# Mutating a minibinder against ArcB

The target was the aerobic respiration control sensor protein ArcB.

Target sequence: MLDKQLLEQYAELMGDDGVQDMYAAFADNIGGYLNHLQWLVKQRQEQELRNQAHKIKGACRSVGLRQLAQTMEKLERAEWQWQDVEHELAKWEAELPIHQHQIEAWLKARRIE

Starting binder sequence: MSERERDVRRIASLIDQLVERIESDSDNPEIRELRKQLKKAADEGDLEAFKEVAMRLIEELEREVSKDMPYLQILARYLKEKLKEQ

In silico complex, binder last:
Amino acid sequence: MLDKQLLEQYAELMGDDGVQDMYAAFADNIGGYLNHLQWLVKQRQEQELRNQAHKIKGACRSVGLRQLAQTMEKLERAEWQWQDVEHELAKWEAELPIHQHQIEAWLKARRIE
Amino acid sequence: MSERERDVRRIASLIDQLVERIESDSDNPEIRELRKQLKKAADEGDLEAFKEVAMRLIEELEREVSKDMPYLQILARYLKEKLKEQ
Repeated sequence: MLDKQLLEQYAELMGDDGVQDMYAAFADNIGGYLNHLQWLVKQRQEQELRNQAHKIKGACRSVGLRQLAQTMEKLERAEWQWQDVEHELAKWEAELPIHQHQIEAWLKARRIE
Repeated sequence: MSERERDVRRIASLIDQLVERIESDSDNPEIRELRKQLKKAADEGDLEAFKEVAMRLIEELEREVSKDMPYLQILARYLKEKLKEQ
């Protein structure tokens, strides 16, 4: 679930605009990270996939997307078969916009007060 | 504790959480050393040393973060500005 405590800490120190700027930068980049991960899955490049999963895990943690980060932790560190990776990635892709909506709703709610 | 001291400690806590969330700082000995120095300054109540070490740690995190992670660069830059205001 969304790490609201982290986001509130950001807002307290940077203001709502600072959090918005940080999230916008995340949102602008996460699609490219996903595209690269999808390519690595197609190419069956295991070590490079684990490295990319590590990067996406960090990105998700940095903006409070704990559940999405957990999936990337599994891709980075677990023992798996490629069909497991394909299954988890398909789920992750479907969940990403839902979690982004949660951050966006949180930001919008703070601006209305 | 003063409001300024509270703000500096909030900044340091957030920096520490970021290191933990990015994880895998074991390959960067400068970050490990600066985290030790930050804890020492906090334990000793040395606010000026704390601010100096925190600034250096933020700068090292900026170097560690890839250029294709602009969300972390934004956070680091903002934290440096807030720390300078203290």

All structures and effects on binding described here were computational predictions, not measurements.

## L14P, Q17F and L75M

In the starting binder, the first parent, Leu14 rested on target Tyr10 and Leu13, Gln17 hydrogen-bonded to target Gln9, and Leu75 contacted target Tyr10, Met14 and Met22. The predicted effect of L14P, Q17F and L75M on binding was negative.

Pro14 and Met75 kept their predecessors' partners, while Phe17 traded the hydrogen bond for packing on target Arg61 and Ser62. Proline lacks a backbone amide hydrogen and may have strained the binder's first helix. The parent was retained.

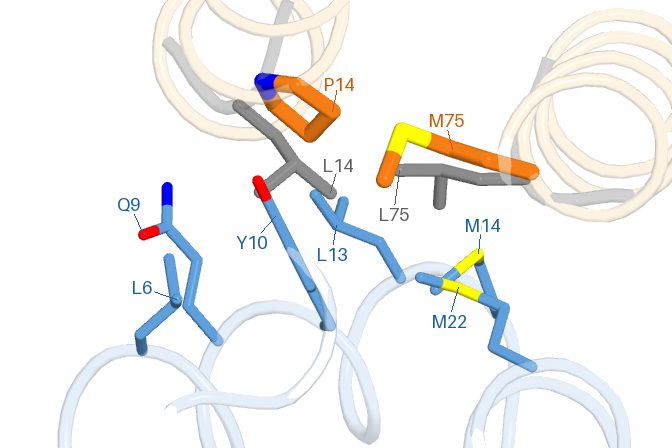
L75M and L14P near target Tyr10, Leu13, Met14 and Met22, with old side chains gray, new ones orange and target residues blue. Dashes in these pictures mark polar contacts in a single prediction; only those that persist from model to model count as bonds in the text.

## R10Q, S26R and L79I

Binder Arg10 formed a salt bridge with target Glu12, Ser26 had no steady partner, and Leu79 touched target Leu13. Together, these mutations were predicted to make the binder bind ArcB better.

Gln10 gave up the bridge, and Ile79 stayed on Leu13. Arg26 reached from its loop to hydrogen-bond with target His54 and pair with target Glu76. This long, positive side chain plausibly supplied a new anchor, although its contribution was not isolated. The mutant became the parent.

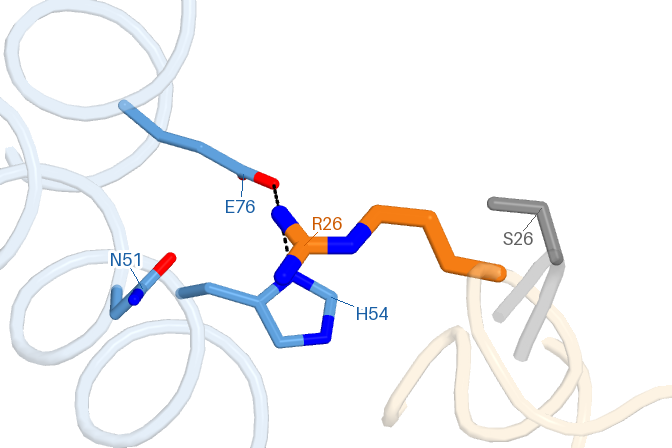
S26R near target Asn51, His54 and Glu76, with the old binder superposed on the new pose.

## L14Q, R21Y and R26I

Binder Leu14 lay against target Gln9 and Tyr10, Arg21 engaged target Asp3, Leu6 and Arg61, and Arg26 held target His54 and Glu76. With all three replaced, the modelled complex was less stable.

Gln14 shifted to target Leu13, and Tyr21 hydrogen-bonded to target Tyr10 while packing on Arg61 and Ser62. Ile26 found no steady partner. Losing the salt bridges of both arginines may have outweighed the gains, and the parent stood.

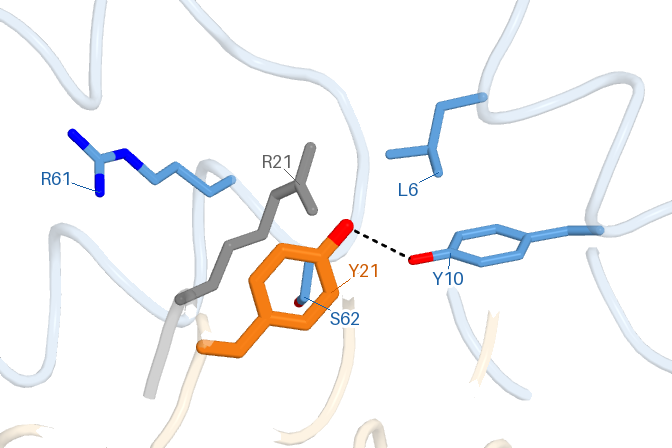
R21Y near target Leu6, Tyr10, Arg61 and Ser62, with the old binder superposed on the new pose.

## L18M and Y78P

Binder Leu18 touched target Tyr10, and Tyr78 covered target Leu13 and Met14. Against the mutant carrying L18M and Y78P, the parent was predicted to be by far the better binder.

Met18 made no lasting contact, whereas Pro78 still met both target residues. A proline within the fourth helix probably disturbed the backbone that presented much of the binding face. Neither mutation was kept.

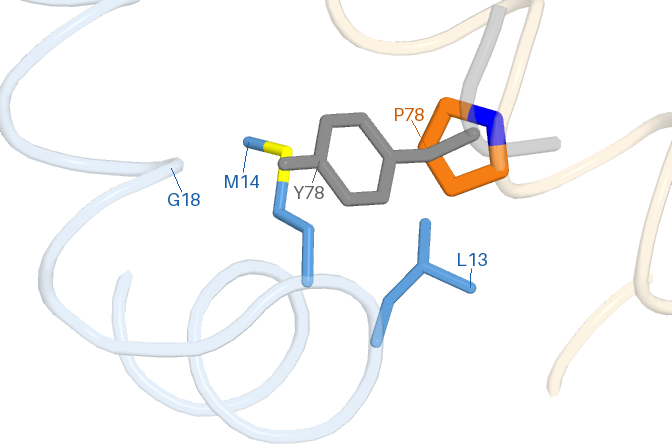
Y78P beside target Leu13, Met14 and Gly18.

## E20D, R21Q and D68N

Binder Glu20 only grazed target Arg61, while Arg21 and Asp68 formed salt bridges with target Asp3 and Lys55, respectively. Modelling suggested that these three conservative-looking mutations hindered recognition of the target.

Asp20 remained marginal. Gln21 and Asn68 preserved backbone hydrogen bonds to target Arg61 and Tyr33, but as neutral amides they lost both salt bridges, a likely cost. The parent was unchanged.

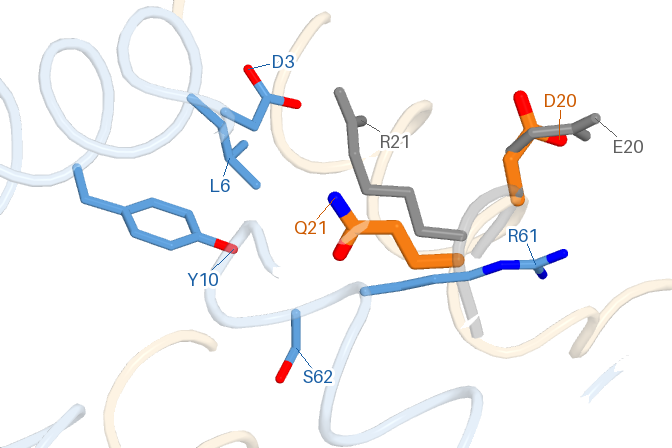
R21Q and E20D near target Asp3, Leu6, Tyr10, Arg61 and Ser62.

## L14Q, R26I and L72F

Binder Leu14 contacted target Gln9 and Tyr10, Arg26 engaged target His54 and Glu76, and Leu72 sat on target Ser62. The computed effect of these mutations on binding was strongly negative.

No reliable pose emerged, so new contacts could not be assigned. L14Q and R26I had earlier done less harm alongside R21Y, suggesting either that Phe72 fitted poorly or that Tyr21 had partly compensated. The mutant was discarded.

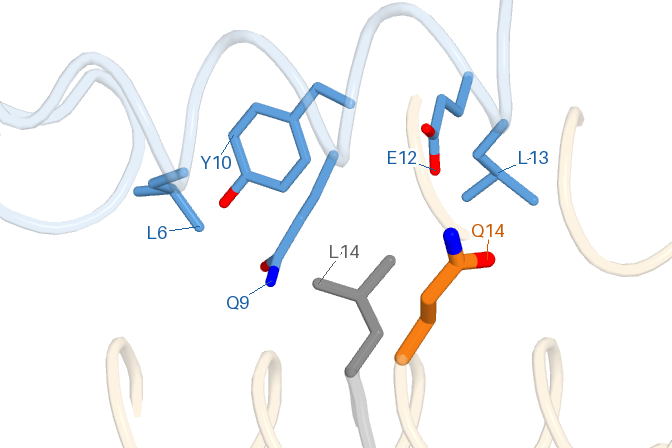
L14Q near target Leu6, Gln9, Tyr10, Glu12 and Leu13.

## R26Q, D68G and L75F

Binder Arg26 and Asp68 paired with target Glu76 and Lys55, and Leu75 nestled against target Tyr10, Met14 and Met22. Mutating all three was predicted to make the binder bind far worse.

Its placement on the target was too uncertain to interpret. Two charges had been removed and a rigid ring introduced at a hydrophobic contact, any of which might have mattered. The parent remained.

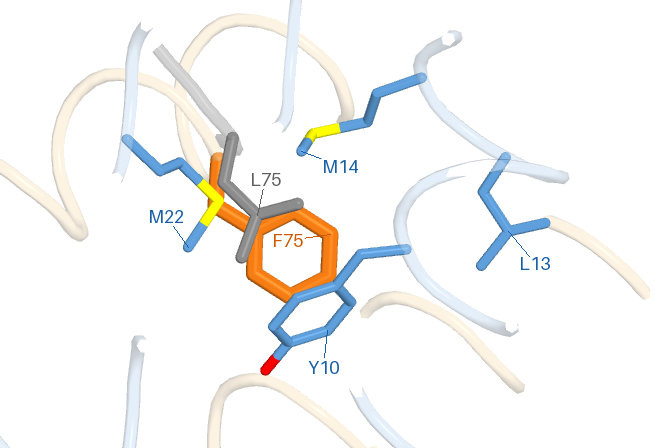
L75F near target Tyr10, Leu13, Met14 and Met22.

## I22V and Q86L

Binder Ile22 leaned on target Gly58 and Ser62, while the terminal Gln86 had no regular partner. Once the binder acquired I22V and Q86L, the complex was expected to be much less stable.

Neither new residue made steady contact, and binder Arg21 lost target Asp3 and Leu6. Valine, one carbon shorter, may have failed to reach the target, but the contacts did not fully explain so large a decline. Both mutations were dropped.

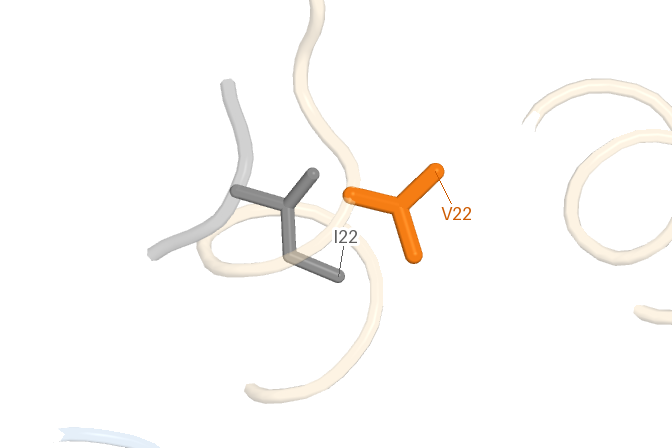
I22V, with the old binder superposed on the new pose and no target residue close enough to draw.

## R26N and L75Y

Binder Arg26 reached target His54 and Glu76, and Leu75 occupied the patch formed by target Tyr10, Met14 and Met22. The parent was predicted to far outperform this double mutant and was retained.

The mutant could not be positioned with confidence. Asparagine lacked arginine's reach and charge, while tyrosine brought bulk and a hydroxyl to a largely nonpolar patch; their effects could not be separated.

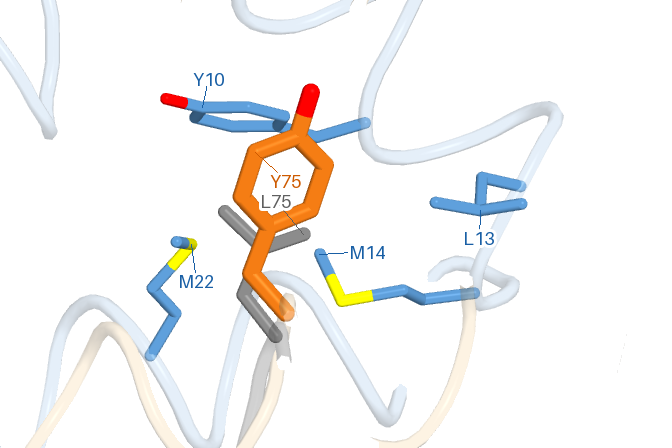
L75Y near target Tyr10, Leu13, Met14 and Met22.

## R26H, Y71M and L75M

Binder Tyr71 lay among target Met22, Ala25, Phe26, Ala59 and Val63 and hydrogen-bonded to Ser62. Binder Arg26 and Leu75 held the contacts just described. The model suggested that these mutations impaired recognition.

His26 had no steady partner, Met71 packed without the hydrogen bond, and Met75 retained only target Tyr10. Neither methionine touched target Met22, so flexible chains may have filled this surface less well. The parent was kept.

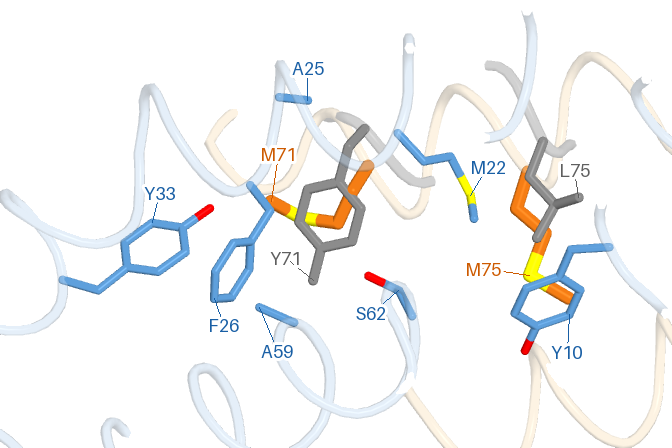
Y71M and L75M near target Tyr10, Met22, Ala25, Phe26, Tyr33, Ala59 and Ser62.

## R21F, E23G and R56E

Binder Arg21 engaged target Asp3, Leu6 and Arg61. Binder Glu23 paired with target Lys57, Arg61 and Arg77 but also lay near target Glu73 and Glu76; binder Arg56 had no stable contact. The predicted effect of the three mutations on binding was positive.

Phe21 packed on target Arg61 and Ser62, Gly23 just brushed target His54, and Glu56 stayed clear. Binder Tyr71 regained a starting hydrogen bond to target Tyr33. Nonpolar packing and relief of repulsion between like charges may have repaid the lost salt bridges. This mutant became the parent.

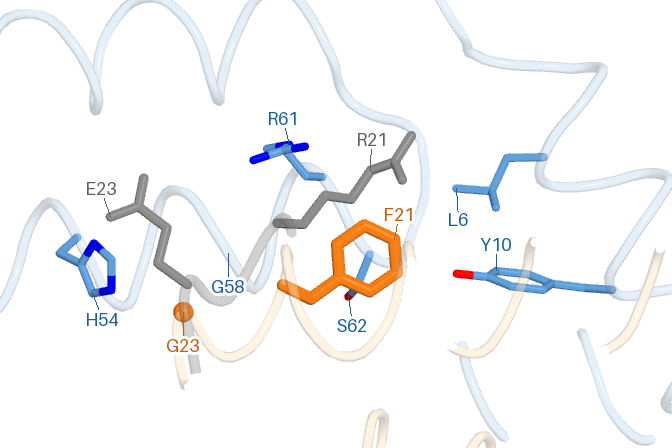
R21F and E23G near target Leu6, Tyr10, His54, Gly58, Arg61 and Ser62, with the old binder superposed on the new pose.

## L14A, Q17R and Y71V

Binder Leu14 touched target Tyr10 and Leu13, Gln17 hydrogen-bonded to target Gln9, and Tyr71 spanned target Met22, Ala25, Phe26, Tyr33 and Ala59. These mutations were predicted to make the binder bind much worse.

Ala14 scarcely reached Leu13, Arg17 moved to target Leu6, and Val71 lost Ala59 and Tyr33, including the hydrogen bond. Shrinking two interface side chains probably left gaps. The parent stood.

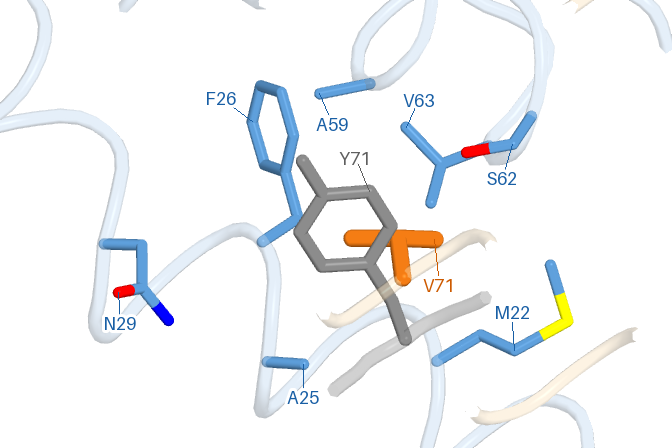
Y71V near target Met22, Ala25, Phe26, Asn29, Ala59, Ser62 and Val63.

## R26F, P70F and L75W

Binder Arg26 engaged target His54 and Glu76, Pro70 rested on target Ala25 and Asn29, and Leu75 met target Tyr10 and Met22. With aromatic residues at all three positions, the computed complex was far less stable.

No dependable binding arrangement was found. Large rings may have crowded the interface, and the charge at position 26 was again missing. The mutations were not carried forward.

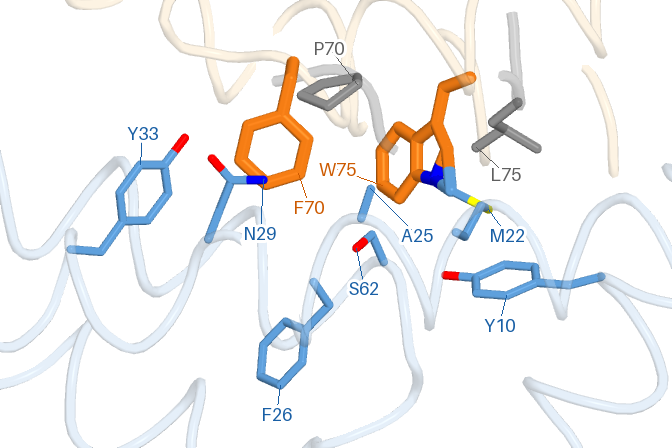
P70F and L75W near target Tyr10, Met22, Ala25, Phe26, Asn29, Tyr33 and Ser62.

## M69R and L72N

Binder Met69 lay on target Lys55, and Leu72 made only glancing contact with target Ser62. The mutant was predicted to roughly match the parent as a binder.

Arg69 only skimmed target Tyr33 and Lys55, while Asn72 gained a hydrogen bond to Ser62. Binder Arg26 lost its hydrogen bond to target His54, so small gains and losses may have cancelled. The parent was retained.

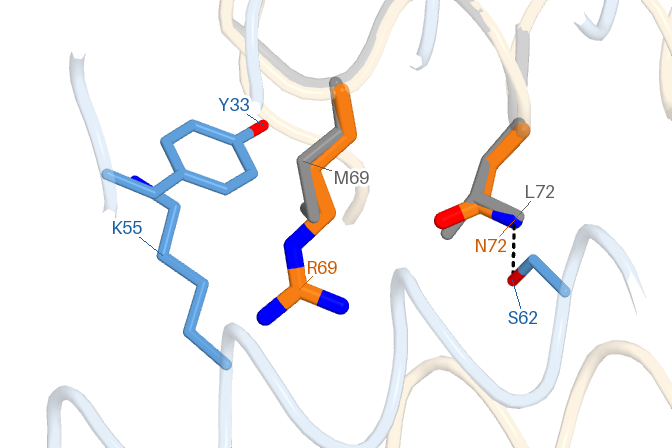
M69R and L72N near target Tyr33, Lys55 and Ser62.

## F21Y, M69Y and Y78W

Binder Phe21 contacted target Arg61 and Ser62, Met69 touched target Lys55, and Tyr78 covered target Leu13, Met14 and Gly18. Modelling suggested that these mutations severely hindered recognition.

Tyr21 kept the same partners and Tyr69 added target Gly58, but Trp78 held only Met14. Binder Tyr71 also lost target Met22. The larger side chains may have prevented the fourth helix from seating closely. The parent remained.

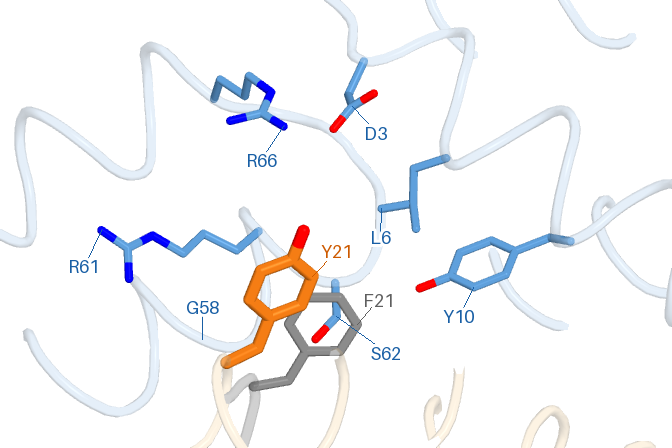
F21Y near target Asp3, Leu6, Tyr10, Gly58, Arg61, Ser62 and Arg66.

## L72Y and Y78A

Binder Leu72 lay at the edge of target Ser62, while Tyr78 contacted target Leu13, Met14 and Gly18. The predicted effect of L72Y and Y78A on binding was positive.

Tyr72 packed on Ser62 and hydrogen-bonded to the backbone of target Gly58 and Ala59, bonds unavailable to a leucine or phenylalanine side chain. Ala78 still touched Leu13 and Met14, suggesting that a small, helix-favoring residue sufficed where proline and tryptophan had accompanied large losses. Both mutations were kept, and neither could be credited alone.

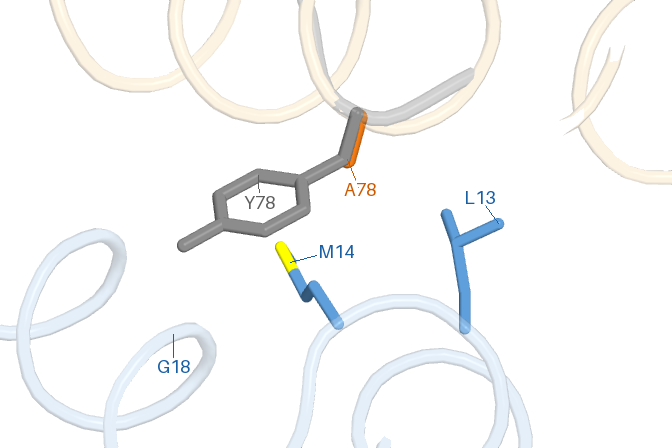
Y78A beside target Leu13, Met14 and Gly18.

## The final binder and the target's preferences

This last mutant was the best overall, with a confidently modelled interface and far better predicted binding than the starting binder. It carried R10Q, R21F, E23G, S26R, R56E, L72Y, Y78A and L79I.

Final binder sequence: MSERERDVRQIASLIDQLVEFIGSDRDNPEIRELRKQLKKAADEGDLEAFKEVAMELIEELEREVSKDMPYYQILARAIKEKLKEQ

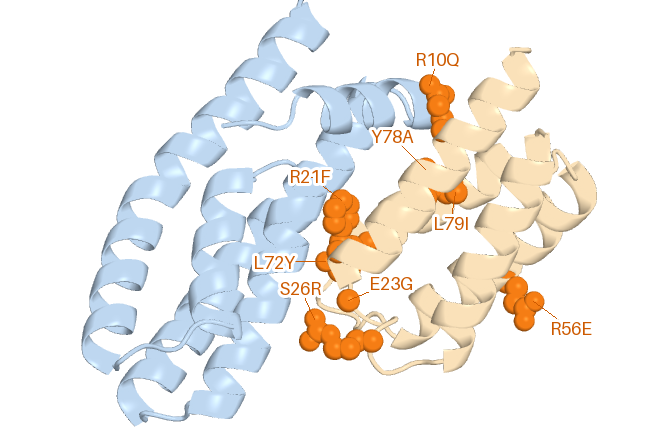
The final complex, with the target pale blue, the binder pale orange and side chains that differ from the start as orange spheres.

The predictions favored hydrophobic coverage of target Tyr10, Leu13, Met14 and Met22 by binder Leu14, Ile74, Leu75 and a small Ala78. They favored aromatic residues nearby: binder Phe21 against target Leu6, Arg61 and Ser62, Tyr71 reaching from target Met22 to Tyr33, and Tyr72 hydrogen-bonding to the target backbone.

Among charged residues, the predictions favored binder Asp68 opposite target Lys55 and arginine at binder position 26. Every mutant that replaced Arg26 ranked lower, but its role remained uncertain, since in the final model it lay near target Arg77 without its earlier bonds to His54 and Glu76.

Because mutations always came in groups, the cautions were also inferences. The predictions favored avoiding proline within helices, aromatic bulk at binder position 75, tryptophan at 78, and smaller side chains at 14, 22 and 71.